# Reading a nanobody's interface with a Metarhizium CFEM protein

The target is an extracellular membrane CFEM domain-containing protein from the fungus Metarhizium: MASRCKNNEQWSTTPTDLAAMHASIVAIALALLKGTMAGYAEVCLNKDRGCIDYRVTKDCCAAVGGQQHFEERSHICISNDLCEGNGVNIGAMVNCCEARGAGSRELPYSGFCSATEVPPRC

The starting nanobody is: EVQLVESGGGLVQPGGSLTLSCAASGSVSYILKMAWYRQAPGKKRELVAGIFINGITGYADSVKGRFTISRDNAKNSVYLQMNSLRAEDTAVYYCAVNLDVYRPEIHWGQGTLVTVSS

The site combines target strand residues, including H69, E71, I76 and I78, with loops carrying R73, N80, L82 and F112. Initially, the binder's CDR1 loop meets E71, R73, L82 and F112, its CDR2 covers H69, I78, N80 and L82, and its CDR3 reaches I76 and F112. Numbering is sequential along each chain and follows no antibody scheme.

All structures and binding effects here are computed rather than measured. Each mutant is made from the running best and compared with it.

## CDR1 beside target E71 and R73

What does Y30D/N54G do to the starting binder? Computed binding goes down. Binder Y30 hydrogen-bonds to target E71 and lies against R73, while N54 in CDR2 grazes target H69. The mutant cannot be placed reliably, and neither substitution can be blamed alone.

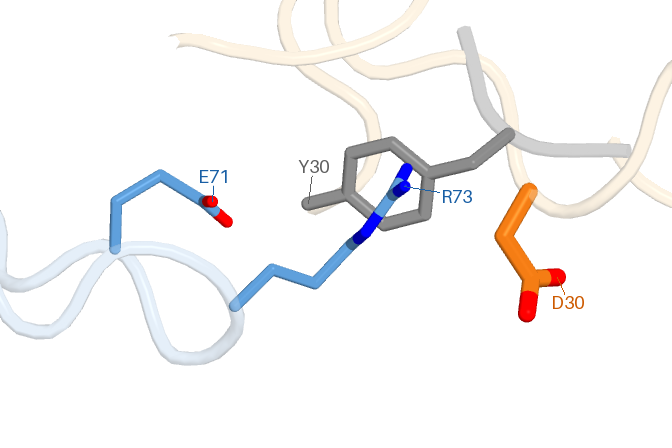
Y30D beside target E71 and R73, with the old side chain gray, the new one orange and target residues blue. Throughout, dashed lines are the polar contacts of just the one model drawn; the text follows the consensus of the predictions, so the two can differ.

How does the opposite charge, Y30R, fare? It is strongly disfavored by the calculation, and no dependable pose emerges. Arginine could in principle pair with target E71, but repulsion from R73 may outweigh that attraction.

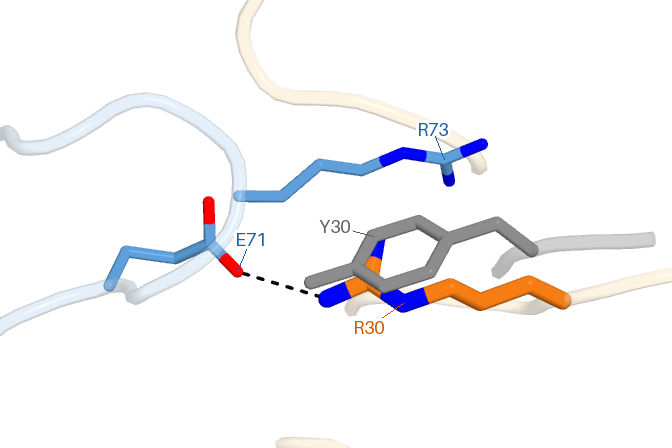
Y30R with target E71 and R73.

## CDR1 and CDR3 around target L82 and F112

What about K33Y/Y102L/R103I? The predicted effect is positive, and this becomes the running best. In a shifted pose, binder Y33 keeps the lysine's contact with target L82, while position 33 and framework Y37 both leave target F112. In CDR3, L102 rests on target S74 and V118, where tyrosine only brushed S74, and I103 skims F112 and S114, where arginine had no stable partner. Shedding positive charge may suit this hydrophobic patch, though the substitutions share the credit.

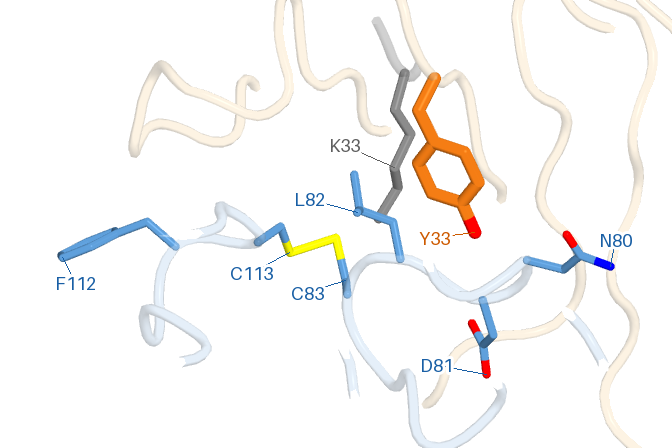
K33Y with target N80, D81, L82, C83, F112 and C113.

Where does Y30A/I106L lead? Computed binding drops sharply. Alanine loses the hydrogen bond to target E71 and hardly reaches R73. In CDR3, L106 keeps target C113 but loses F112. Either loss could matter, and a new backbone hydrogen bond from binder L99 to target R73 apparently fails to compensate.

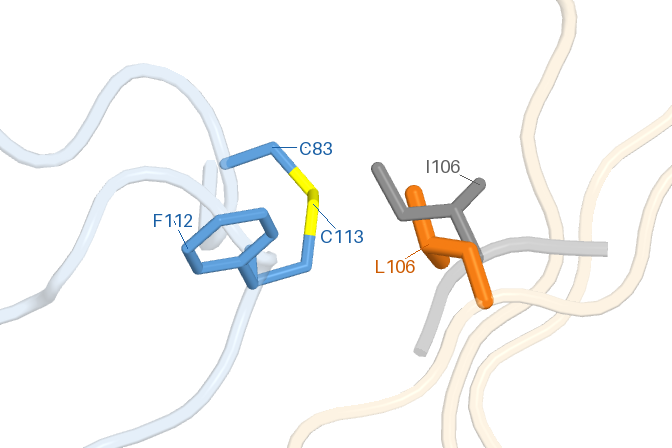
I106L with target C83, F112 and C113.

What happens with a larger CDR1 side chain, L32F? The calculation disfavors it. Phenylalanine keeps leucine's contact with target E71 and adds C113, but binder F52 comes away from target I78. The extra bulk may disturb neighboring packing.

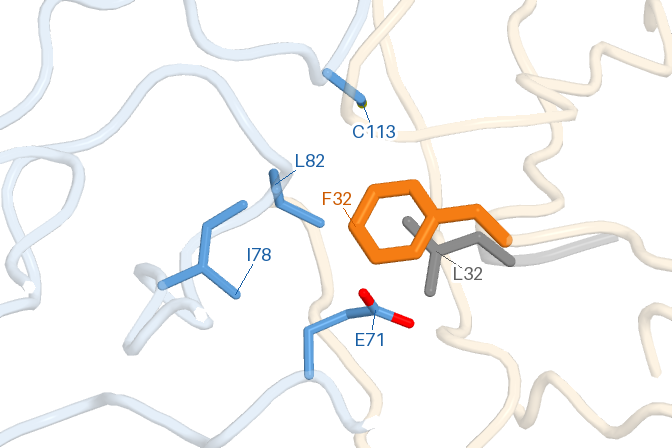
L32F with target E71, I78, L82 and C113.

## Across CDR1, CDR2 and CDR3

How does Y30E/F52Q/I106V compare? The predicted effect is strongly negative, with no trustworthy pose. It replaces the binder's hydrogen-bond partner for target E71, removes the CDR2 ring covering H69, I78, N80 and L82, and shortens the side chain against F112 and C113. Lost hydrophobic surface is a plausible cause, but the contributions cannot be separated.

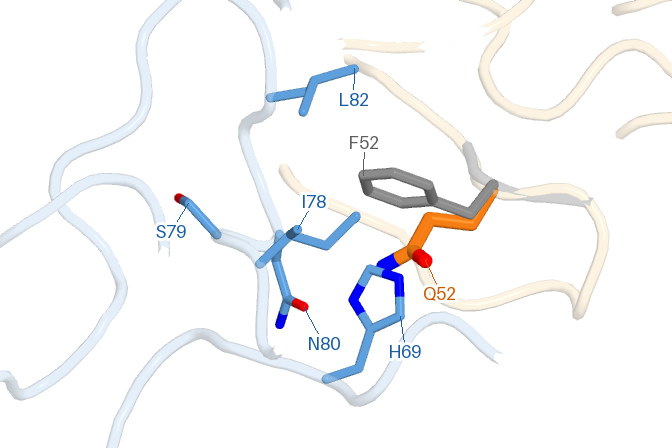
F52Q, laid onto the earlier design's pose, with target H69, I78, S79, N80 and L82.

And Y30W/N54G/G58D? Computed binding falls steeply, and the binder's placement is uncertain. Tryptophan lacks the hydroxyl of binder Y30, the partner of target E71. In CDR2, N54 only brushes target H69 and G58 has no lasting contact. Without a reliable mutant structure, the cause stays open.

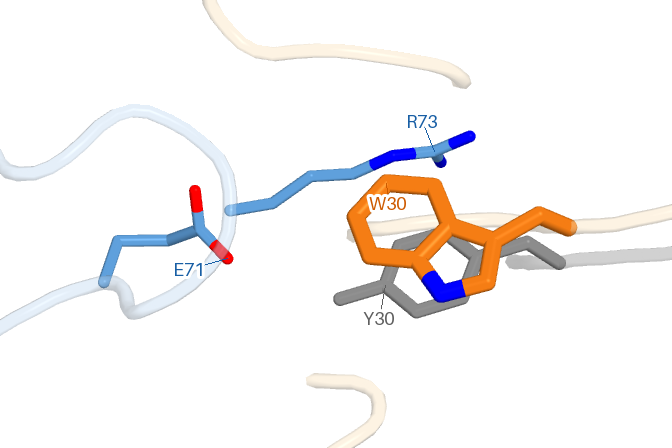
Y30W with target E71 and R73.

Does Y33V change anything? Computed binding stays about level, so Y33 is kept. The pose moves, and valine meets target F112 and C113 in place of L82. Binder A35 and Y37 also gain F112, and binder F52 gains C113. One hydrophobic arrangement seems to stand in for another.

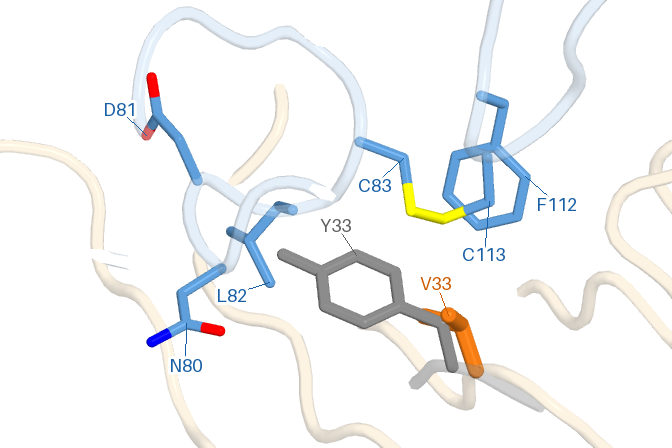
Y33V with target N80, D81, L82, C83, F112 and C113.

What comes of G58S/L102K? The calculation favors it, and both substitutions are carried forward. Serine gives CDR2 a contact with target D81 that glycine lacked. Lysine gives up target S74 but keeps V118, probably through its hydrocarbon stem.

Elsewhere, binder L32 gains target L82 and V101 gains I76. Meanwhile binder F52 leaves I78, I106 leaves F112, and N98 loses a hydrogen bond to the F112 backbone. Neither substitution can claim the net gain alone.

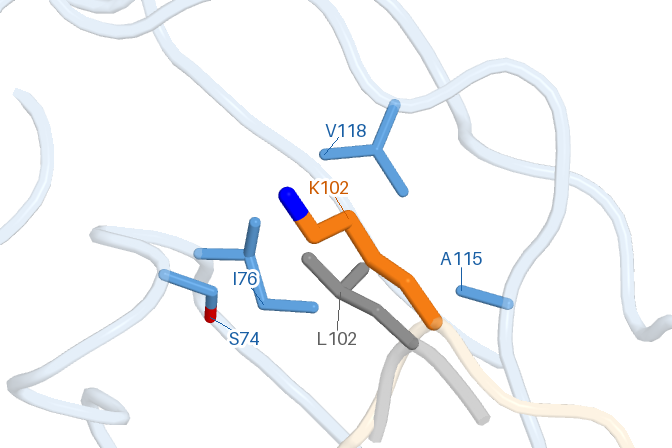
L102K with target S74, I76, A115 and V118.

## CDR2 and its surroundings

What does an acid in CDR2, I53D, do? Computed binding goes up, making this the running best. Neither residue touches the target consistently, and binder Y30 loses its hydrogen bond to target E71. The contacts do not explain the gain.

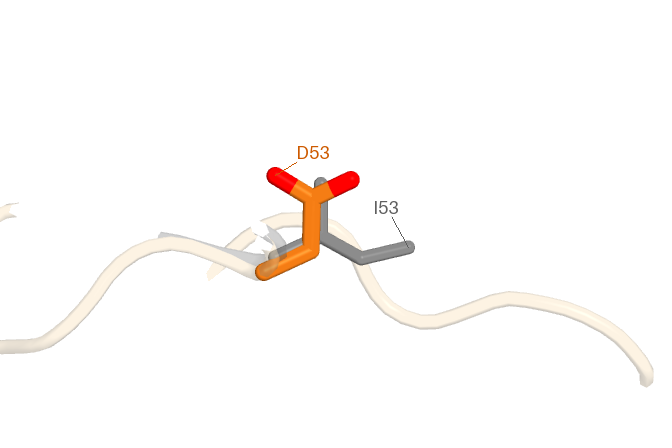
I53D, with no target residue close enough to be drawn.

Does the added hydroxyl of F52Y matter? The predicted effect is roughly neutral, and F52 stays. Tyrosine preserves the ring's contacts with target H69, N80 and L82 and adds hydrogen bonds to the backbone of S79 and L82. These may only repay the cost of taking the hydroxyl out of water.

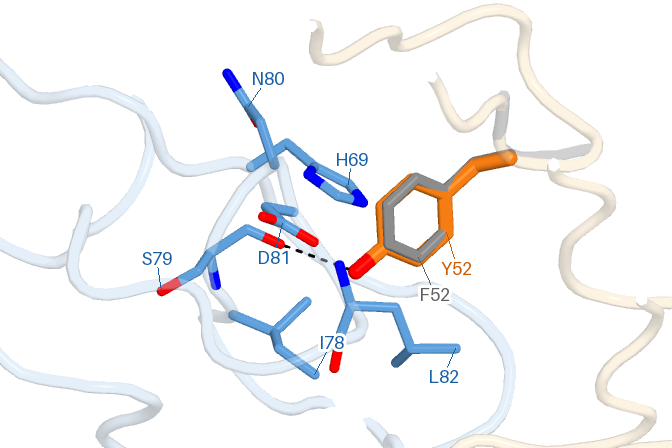
F52Y with target H69, I78, S79, N80, D81 and L82.

What about F52R at the same position? It is heavily disfavored by the calculation, which finds no convincing pose. Together with the tyrosine result, this suggests that the surface formed by target H69, N80 and L82 prefers an aromatic ring to a flexible, charged chain.

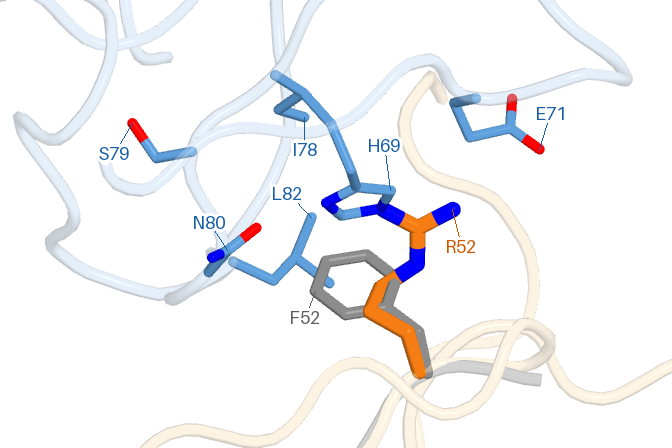
F52R, laid onto the earlier design's pose, with target H69, E71, I78, S79, N80 and L82.

## CDR3 and its neighbors along the target's loops

How does the binder respond to N98G? Computed binding goes down a long way. Asparagine in CDR3 sits against target L82, whereas glycine holds no contact. The pose shifts, separating binder L32, S58 and I106 from target L82, D81 and C113, respectively. Binder Y37, F52 and V101 pick up C83, I78 and E71, apparently a poor trade. Glycine may also loosen the loop.

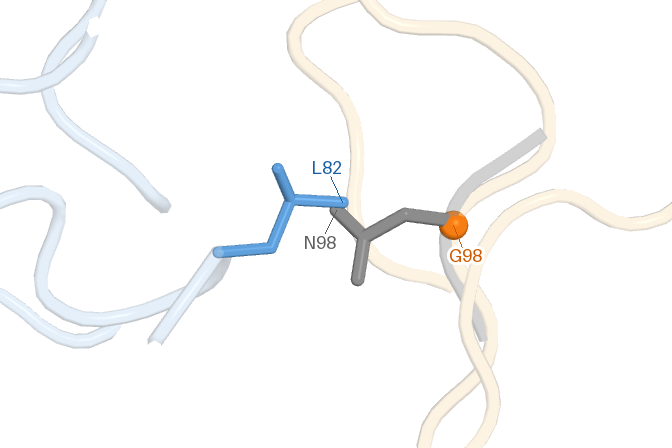
N98G with target L82, the old binder laid onto the new pose.

What does a small, neutral amide do in Y30N? Computed binding is essentially unchanged, and Y30 remains. A backbone hydrogen bond to target R73 replaces the ring's packing there. Binder L32 also reaches R73, D53 forms a salt bridge with it, and S58 hydrogen-bonds to the backbone of target N80. These gains may offset the missing ring, at least with D53 present.

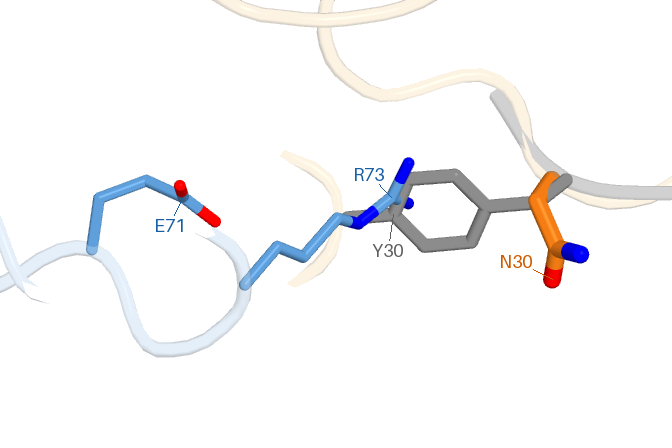
Y30N with target E71 and R73.

How does I56T/K102V turn out? The predicted effect is negative. Binder position 56 still meets target H69 and N80, and position 102 still meets V118. However, binder L32 and V101 lose target L82 and I76, and binder D53 lies near the like-charged target E71. The cost may therefore be indirect.

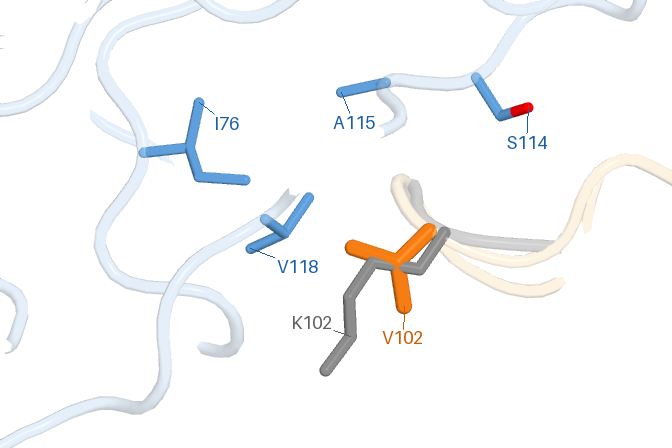
K102V with target I76, S114, A115 and V118.

What follows from Y33A/I103S/P104I? The calculation strongly disfavors it. Alanine meets target F112 instead of L82 and C83. The old residues at 103 and 104 only skim the loop around target S114; serine makes a backbone hydrogen bond to S114, while I104 just grazes it.

Binder L32 and N98 lose target L82, and I106 loses C113. Framework A35 and L47 gain target F112 and L82, and Y37 hydrogen-bonds to E84, but this seems not to replace the lost CDR packing.

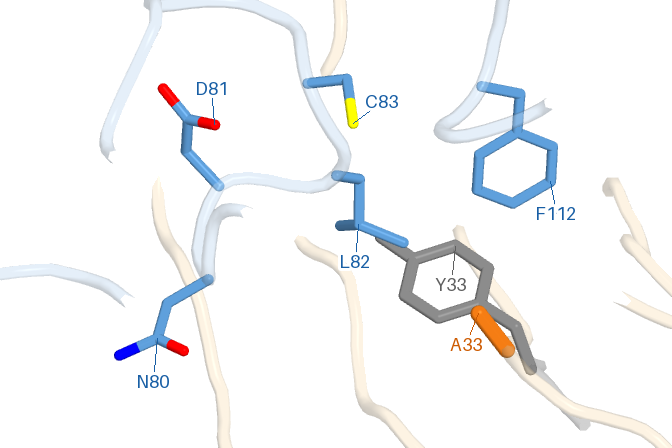
Y33A with target N80, D81, L82, C83 and F112.

## The whole interface

The overall best carries K33Y/I53D/G58S/Y102K/R103I relative to the start. Its computed binding is far better, and its interface is predicted with confidence.

Its sequence is: EVQLVESGGGLVQPGGSLTLSCAASGSVSYILYMAWYRQAPGKKRELVAGIFDNGITSYADSVKGRFTISRDNAKNSVYLQMNSLRAEDTAVYYCAVNLDVKIPEIHWGQGTLVTVSS

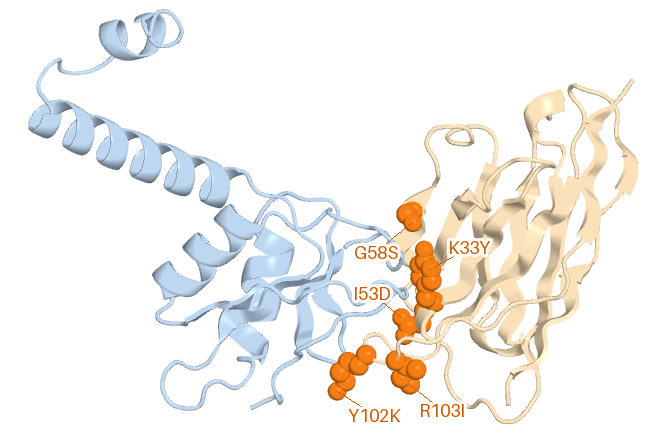
The final complex, with the target pale blue, the binder pale orange and side chains that differ from the start as orange spheres.

The predictions favor a binder that surrounds target L82 with L32, Y33, F52 and N98. The clearest preferences are an aromatic ring at 52, either phenylalanine or tyrosine, and asparagine over glycine at 98. Leucine suits 32 better than phenylalanine, while 33 accepts tyrosine or valine. At 30, beside target R73, neutral tyrosine and asparagine fare alike with D53 present.

Around this center, the favored binder sets I56 against target H69 and N80, S58 against D81, V101 against I76 with a backbone hydrogen bond to A115, K102 against V118, and I106 against C113, though no mutant isolates these positions. Aspartate is favored over isoleucine at 53 without a steady contact.

The calculations argue against arginine at 30 or 52 and glycine at 98. Acidic residues at 30 and alanine at 30 or 33 are also suspect, but that evidence comes only from combined substitutions.